# Fitting a helical minibinder to a fumarylacetoacetase-like protein

A lysine projects from a helix of the target, a fumarylacetoacetase-like C-terminal domain-containing protein from Pseudobdellovibrionaceae, and meets acidic side chains on a 79-residue minibinder. All structures and binding effects described here are predicted by computation, and none has been measured.

Target sequence: MIRNIWAVGRNYAEHAKELGNEVPTEPMIFLKAGSTATLAAKELVVPAWMKEVHHEVELALQFDENLQIDEACIALDLTDRDKQNQLKSKGHPWTLAKSFKGATPLSAFFPVDDLEELKNLEIILKINGETRQMGNTNQMIFSLENLIEFVRQHFPVEPGDLLLTGTPAGVGPIRRGDALEAEIVGKMKHQWLAR

Starting binder: VEFKGDFSPEEKELVEQMFKMNGGDTPEQIAQRVENILEAAKEEARRDGADSEDAEDDAEFIALLERMLAVMRKYIASQ

The predicted pose of the binder on its target:
Amino acid sequence: MIRNIWAVGRNYAEHAKELGNEVPTEPMIFLKAGSTATLAAKELVVPAWMKEVHHEVELALQFDENLQIDEACIALDLTDRDKQNQLKSKGHPWTLAKSFKGATPLSAFFPVDDLEELKNLEIILKINGETRQMGNTNQMIFSLENLIEFVRQHFPVEPGDLLLTGTPAGVGPIRRGDALEAEIVGKMKHQWLAR
Amino acid sequence: VEFKGDFSPEEKELVEQMFKMNGGDTPEQIAQRVENILEAAKEEARRDGADSEDAEDDAEFIALLERMLAVMRKYIASQ
């Protein structure tokens, strides 16, 4: 059972522009409820009352019984972007924008024997056959080890928890009827139909 | 962190921050990651275009990454 989903913002170049000419000192971590996770489903839900739901394809790491990483998957960090912008403008927590029902579609998991296996992987999201996001894990601002150590140090990480490691450039809206295909090249591919 | 050779206070602070961001990485791994991020930032700037609203922010970020890479390479060479 996934109890907690720890997620990092601004871990790829697109969002790093907000840093200007300053070196970031620590990752920006937020929480998604574990109950938002949907394991390897054929469909994902775009709630009708949300003005604009955005995709964010990410490498997700899972903590084992020893709080080590032994499996990973593709995650979509679905975001109510309109609500998130309102919350950001007021300095409010992002929970309403990030932790809605079905907000974390997952692929099946693949085994990880060594974190080095994850440090040069292409991450791709296509919608209706067109590439919408593409990046490589070797472009992360914070290393996987830094992210893992940071969340273990600051948060009550439990066995089965996920760490979402950030999303590459190209985030944008999902529409009902969209066919989504996410791939971590050489590791995992998964398809969803947006409803 | 031990510095060998002439490093300004600004350069020392930059190296120290890069080690903090990249715990567990060697200096060479850090330099490679900064280079990968720099390549991605340059590609994003080309997609945005010189006349885009983001052009100044793109240029500032690229300049920061170039400084980081240069200082880390200087550190590596001094060891």

That lysine, Lys17, lies just before a target loop running from Gly20 to Glu26. Binder helix 3 covers the lysine and part of this loop, while helices 1 and 2 reach a second target stretch, Asn138 to Asn146.

## The binder's connecting loop and its flanking helices

The first mutant, G23A, ranks far better than the start. Gly23, in the loop after binder helix 1, only grazes the target. Alanine rests against target Glu145 and Asn146, and its backbone hydrogen-bonds to target Ser143. Binder Gln17 also gains hydrogen bonds to the target backbone at Pro24 and Thr25. The methyl group probably fills a shallow space and steadies the loop. The swap is kept.

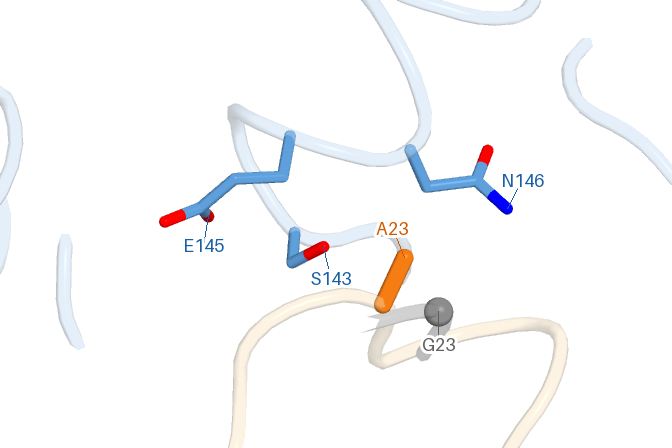
G23A beside target Ser143, Glu145 and Asn146, with the old side chain gray, the new one orange and target residues blue. These views use one predicted model apiece and draw its polar contacts as dashes; the discussion ignores those that don't recur across predictions.

L14Y/Q17W/Q29A/E44S ranks far worse than the best design so far. Binder Leu14 and Gln17 had both leaned on target Val23, and bulky aromatic rings may not fit there. The mutant cannot be placed reliably on the target, however, and no single swap can be blamed.

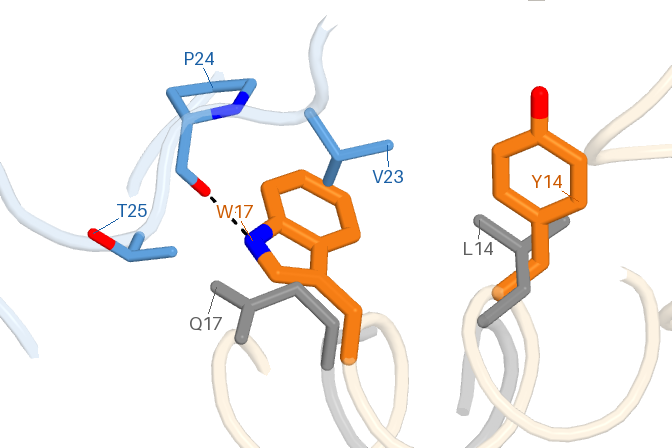
Q17W and L14Y near target Val23, Pro24 and Thr25.

With I37E, the design ranks far worse. Ile37 on binder helix 2 lies against target Gln139 and Ile141, whereas the glutamate version has no dependable bound arrangement. Burying a charge beside a hydrophobic side chain is the likely cost.

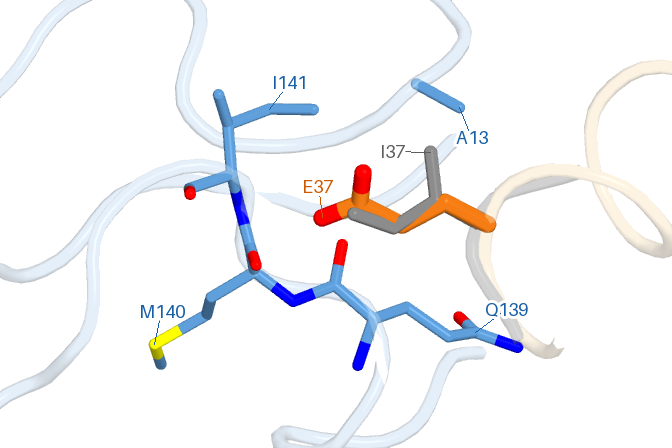
I37E, overlaid on the earlier pose, near target Gln139, Met140 and Ile141.

K20N/R33L/E44N/R67A also ranks far worse. Beforehand, binder Arg33 touched target Ser143, and the backbone of binder Lys20 hydrogen-bonded to target Asn146. The mutant's placement is too uncertain to show what survives or which swap matters.

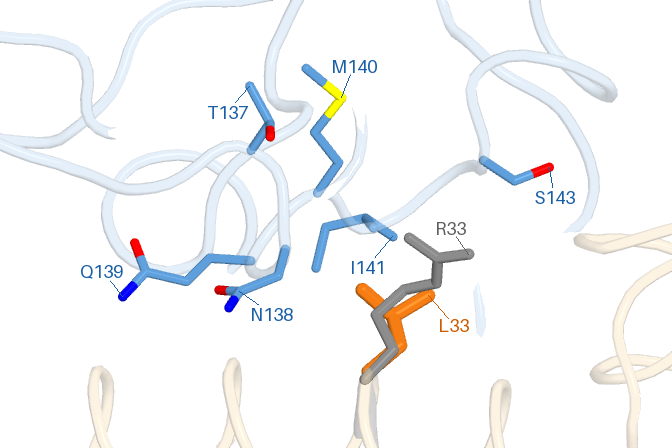
R33L, overlaid on the earlier pose, near target Asn138, Met140 and Ser143.

D25Y ranks better and is carried forward. In the binder loop, Asp25 formed a salt bridge with target Lys119 but sat close to the negative charge of target Glu145. Tyrosine instead lies against Lys119 and Ser143, plausibly relieving repulsion while adding contact surface. Along the target backbone, binder Arg33 gains a hydrogen bond to Met140, and binder Asn36 loses its bond to Asn138.

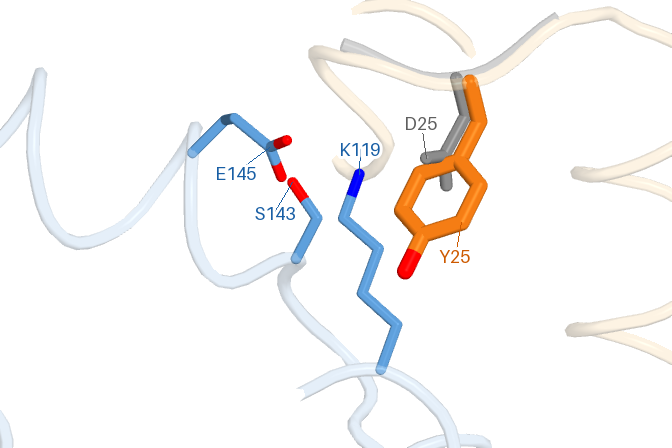
D25Y among target Lys119, Ser143 and Glu145.

D51E leaves the ranking about the same and is not kept. Neither acid, in the loop after binder helix 2, makes lasting contact with the target.

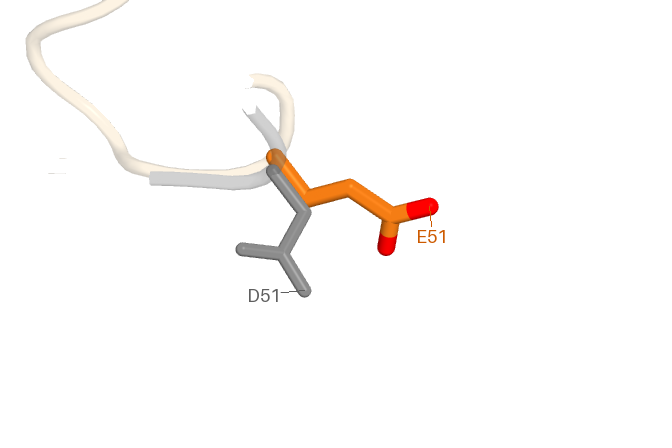
D51E, with no target residue near enough to draw.

The A23H mutant ranks far worse. Histidine gives up alanine's contacts with target Ser143, Glu145 and Asn146 and merely brushes Glu149. Binder Met21 also loses its backbone-to-backbone hydrogen bond with Ser143. Although hydrogen bonds form elsewhere, the ring seems too large to let the loop sit close.

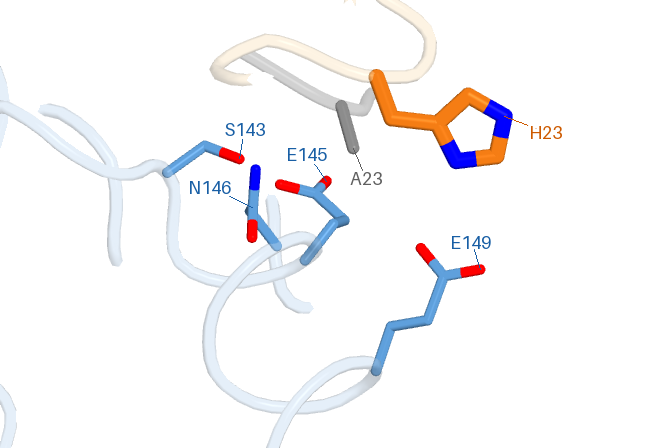
A23H near target Ser143, Glu145, Asn146 and Glu149.

M21F/Q29K/R33S/A41I ranks far worse too. Binder Met21 had nestled against target Pro24 and Phe142, where a rigid ring may fit less easily, and serine probably cannot reach target Met140 as Arg33 did. With several swaps and no trustworthy model of the complex, these remain guesses.

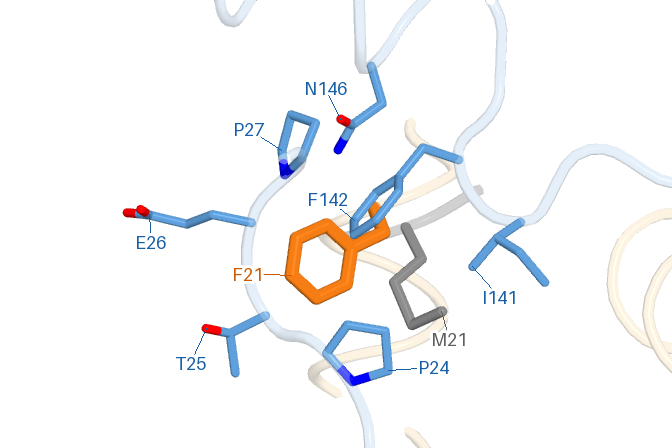
M21F, overlaid on the earlier pose, near target Pro24, Ile141 and Phe142.

A23P ranks worse than the best design so far. Proline still touches target Glu145 and Asn146 and adds Glu149, but the backbone hydrogen bond to Ser143 disappears, as might be expected of a residue without an amide hydrogen. Alanine stays, apparently offering more contact than glycine, less bulk than histidine and the backbone donor that proline lacks.

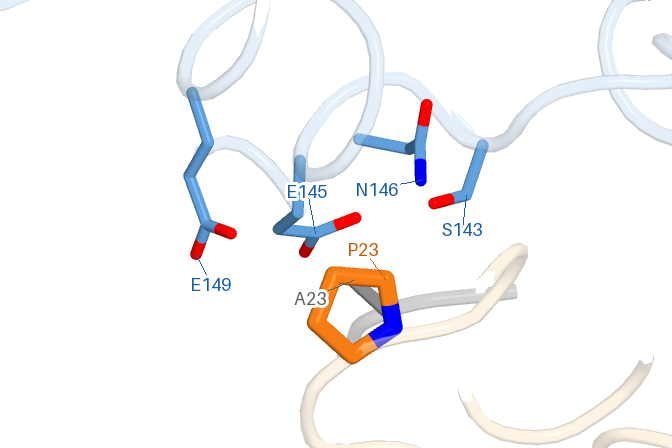
A23P beside target Ser143, Glu145, Asn146 and Glu149.

## Around target Ile141, Ala13 and Lys17

The I37V swap ranks better and is retained. Valine keeps isoleucine's contacts with target Gln139 and Ile141, while binder Asn36 recovers its hydrogen bond to the backbone of target Asn138. A smaller side chain that is still hydrophobic may let helix 2 settle more comfortably.

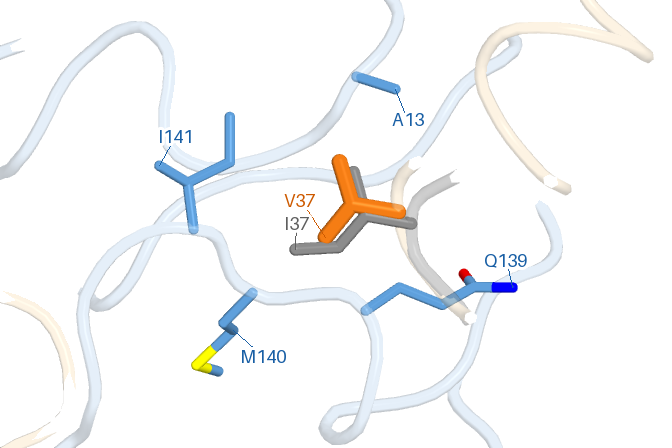
I37V among target Ala13, Gln139, Met140 and Ile141.

D54E makes no clear difference, so aspartate stays. Both residues on binder helix 3 touch target Lys17, but only aspartate forms a salt bridge, suggesting that this particular charge pair contributes little.

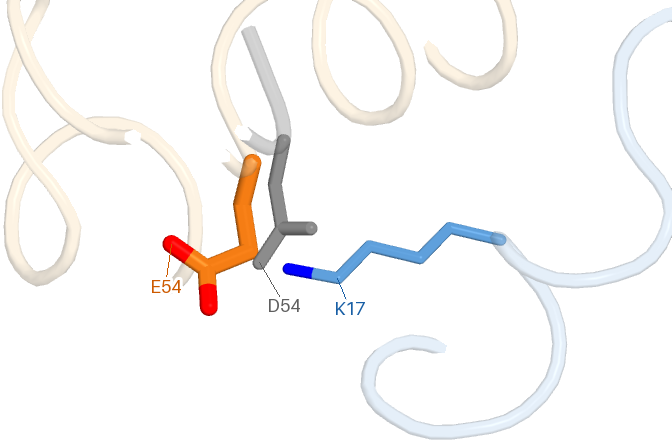
D54E next to target Lys17.

A41V ranks far worse. Binder Ala41 scarcely reaches target Ala13. Valine presses against it, but binder Phe61 loses its own contact with Ala13, and binder Asp54 no longer lies along target Lys17. The branched side chain may wedge helix 3 away, so a new contact can cost more than it brings.

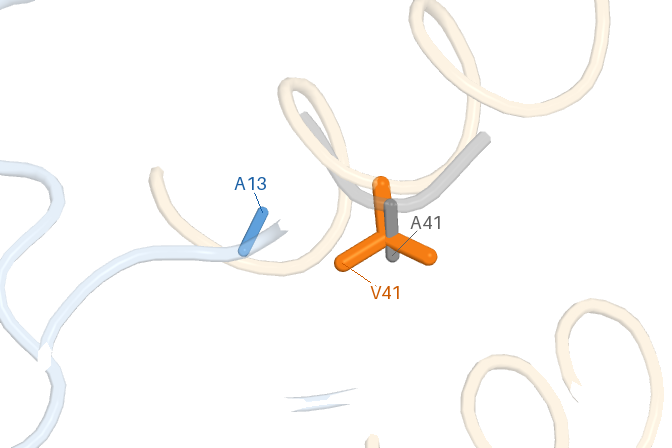
A41V facing target Ala13.

With K4H the ranking is essentially unchanged, and the swap is dropped. Neither residue at this loop position near the binder's amino terminus engages the target steadily.

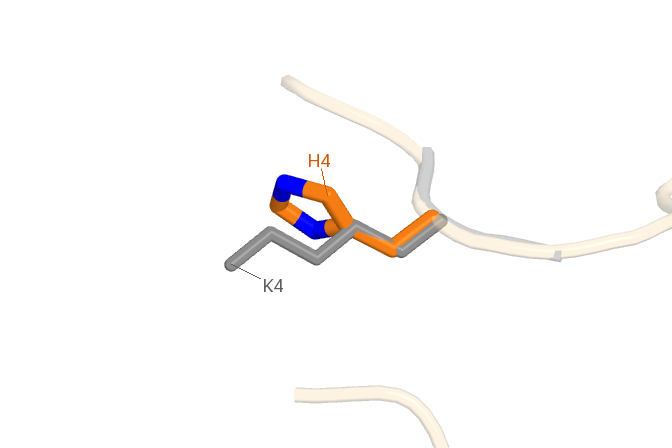
K4H, with no target residue within drawing range.

## Binder helix 3 and the target's helix-to-loop turn

M21V/V37I/F61M/L64F ranks far worse. Binder Val21 keeps target Phe142 but loses Pro24, and binder Met61 loses target Ala13. Phe64 touches the same target residues as the leucine it replaces, while V37I undoes an earlier gain. Lost hydrophobic contact is a plausible cause, though the effects cannot be separated here.

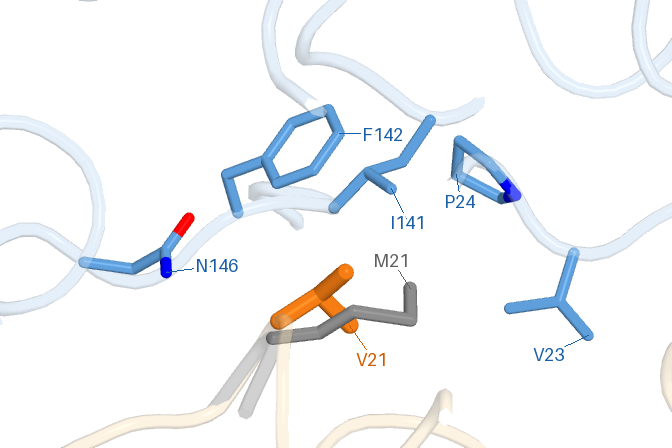
M21V near target Val23, Pro24 and Phe142.

On its own, F61M ranks worse. The binder's phenylalanine spans target Ala13, Ala16 and Lys17, whereas methionine misses Ala13. Binder Val37 also trades target Ile141 for Ala13. A broad ring probably covers this alanine-lined helix face better than a thin chain does, which may explain part of the previous result.

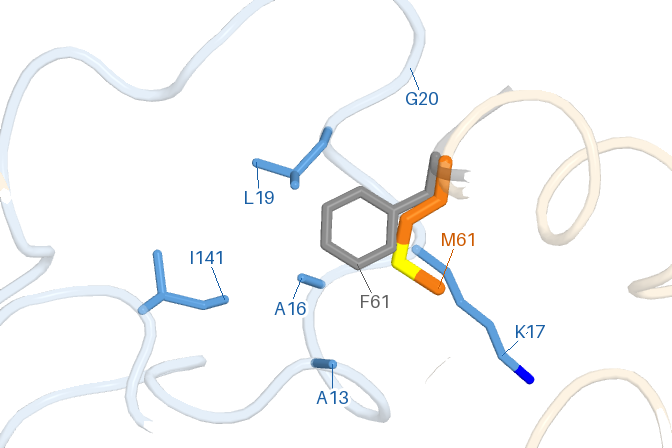
F61M against target Ala13, Ala16 and Lys17.

E60K ranks about level with the best design so far and is not adopted. Binder Glu60 skims target Gly20 and Asn21. Lysine makes firmer contact with Gly20, to no evident benefit.

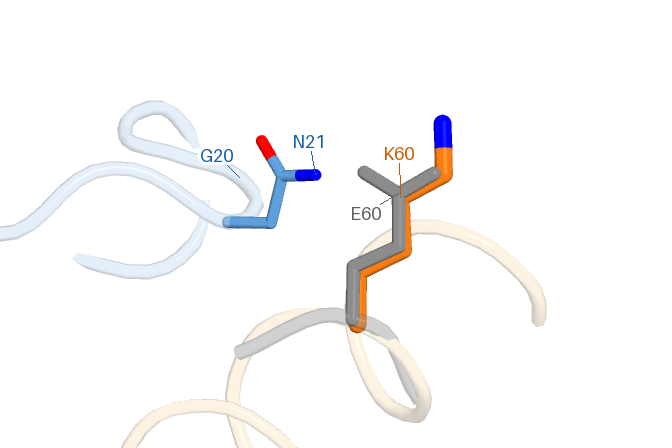
E60K beside target Gly20 and Asn21.

A50P/D58Y/E60K/L64M ranks better and is kept whole. Binder Tyr58 replaces a salt bridge to target Lys17 with packing, which suits lysine's long hydrocarbon stem. Binder Met64 retains leucine's contacts with target Asn21, Glu22 and Val23 and extends to Pro24. Binder Lys60 touches target Gly20 and Asn21, while Pro50 makes no steady contact. Binder Glu44 also gives up its salt bridge to Lys17, gaining a hydrogen bond to the backbone of target Glu14 and contact with Ala169. Broader packing may explain the gain, but E60K alone was neutral and the other swaps are not tested separately.

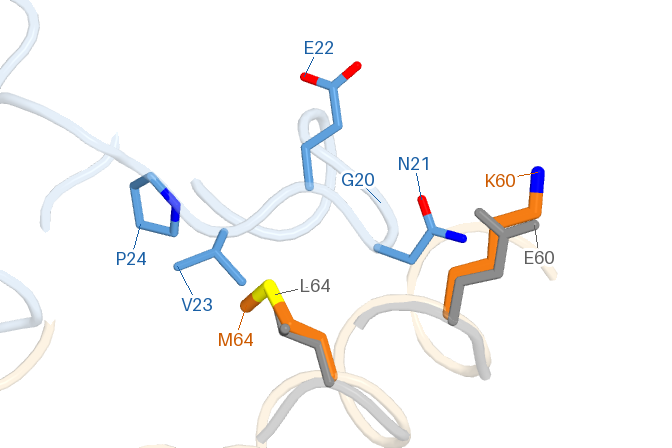
L64M and E60K along target Gly20 to Pro24.

## The whole interface

The best design overall carries G23A/D25Y/I37V/A50P/D58Y/E60K/L64M. It ranks far better than the start, and its interface is predicted with confidence.

Final binder: VEFKGDFSPEEKELVEQMFKMNAGYTPEQIAQRVENVLEAAKEEARRDGPDSEDAEDYAKFIAMLERMLAVMRKYIASQ

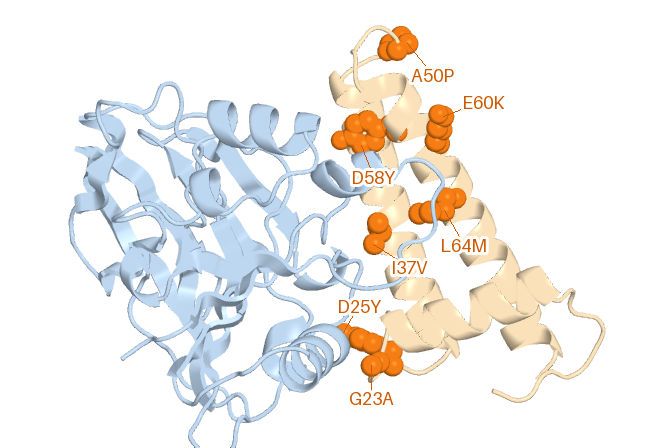
The final complex, with the target pale blue, the binder pale orange and side chains that differ from the start as orange spheres.

Near target Ser143 and Glu145, the predictions favor a close-fitting binder loop, with alanine at position 23 and neutral, aromatic tyrosine over aspartate at 25. On binder helix 2, they favor compact hydrophobic residues: Val37 against target Gln139 and Ile141, and Ala41, which appears to leave room for binder Phe61 to cover target Ala13, Ala16 and Lys17.

The favored design also places methionines at binder positions 21 and 64 against target Pro24, and tyrosine at 58 along Lys17, though that evidence comes only from combined swaps. Several salt bridges appear replaceable. The predictions argue against histidine or proline at binder position 23, a negative charge at 37, added bulk at 41 and losing the ring at 61.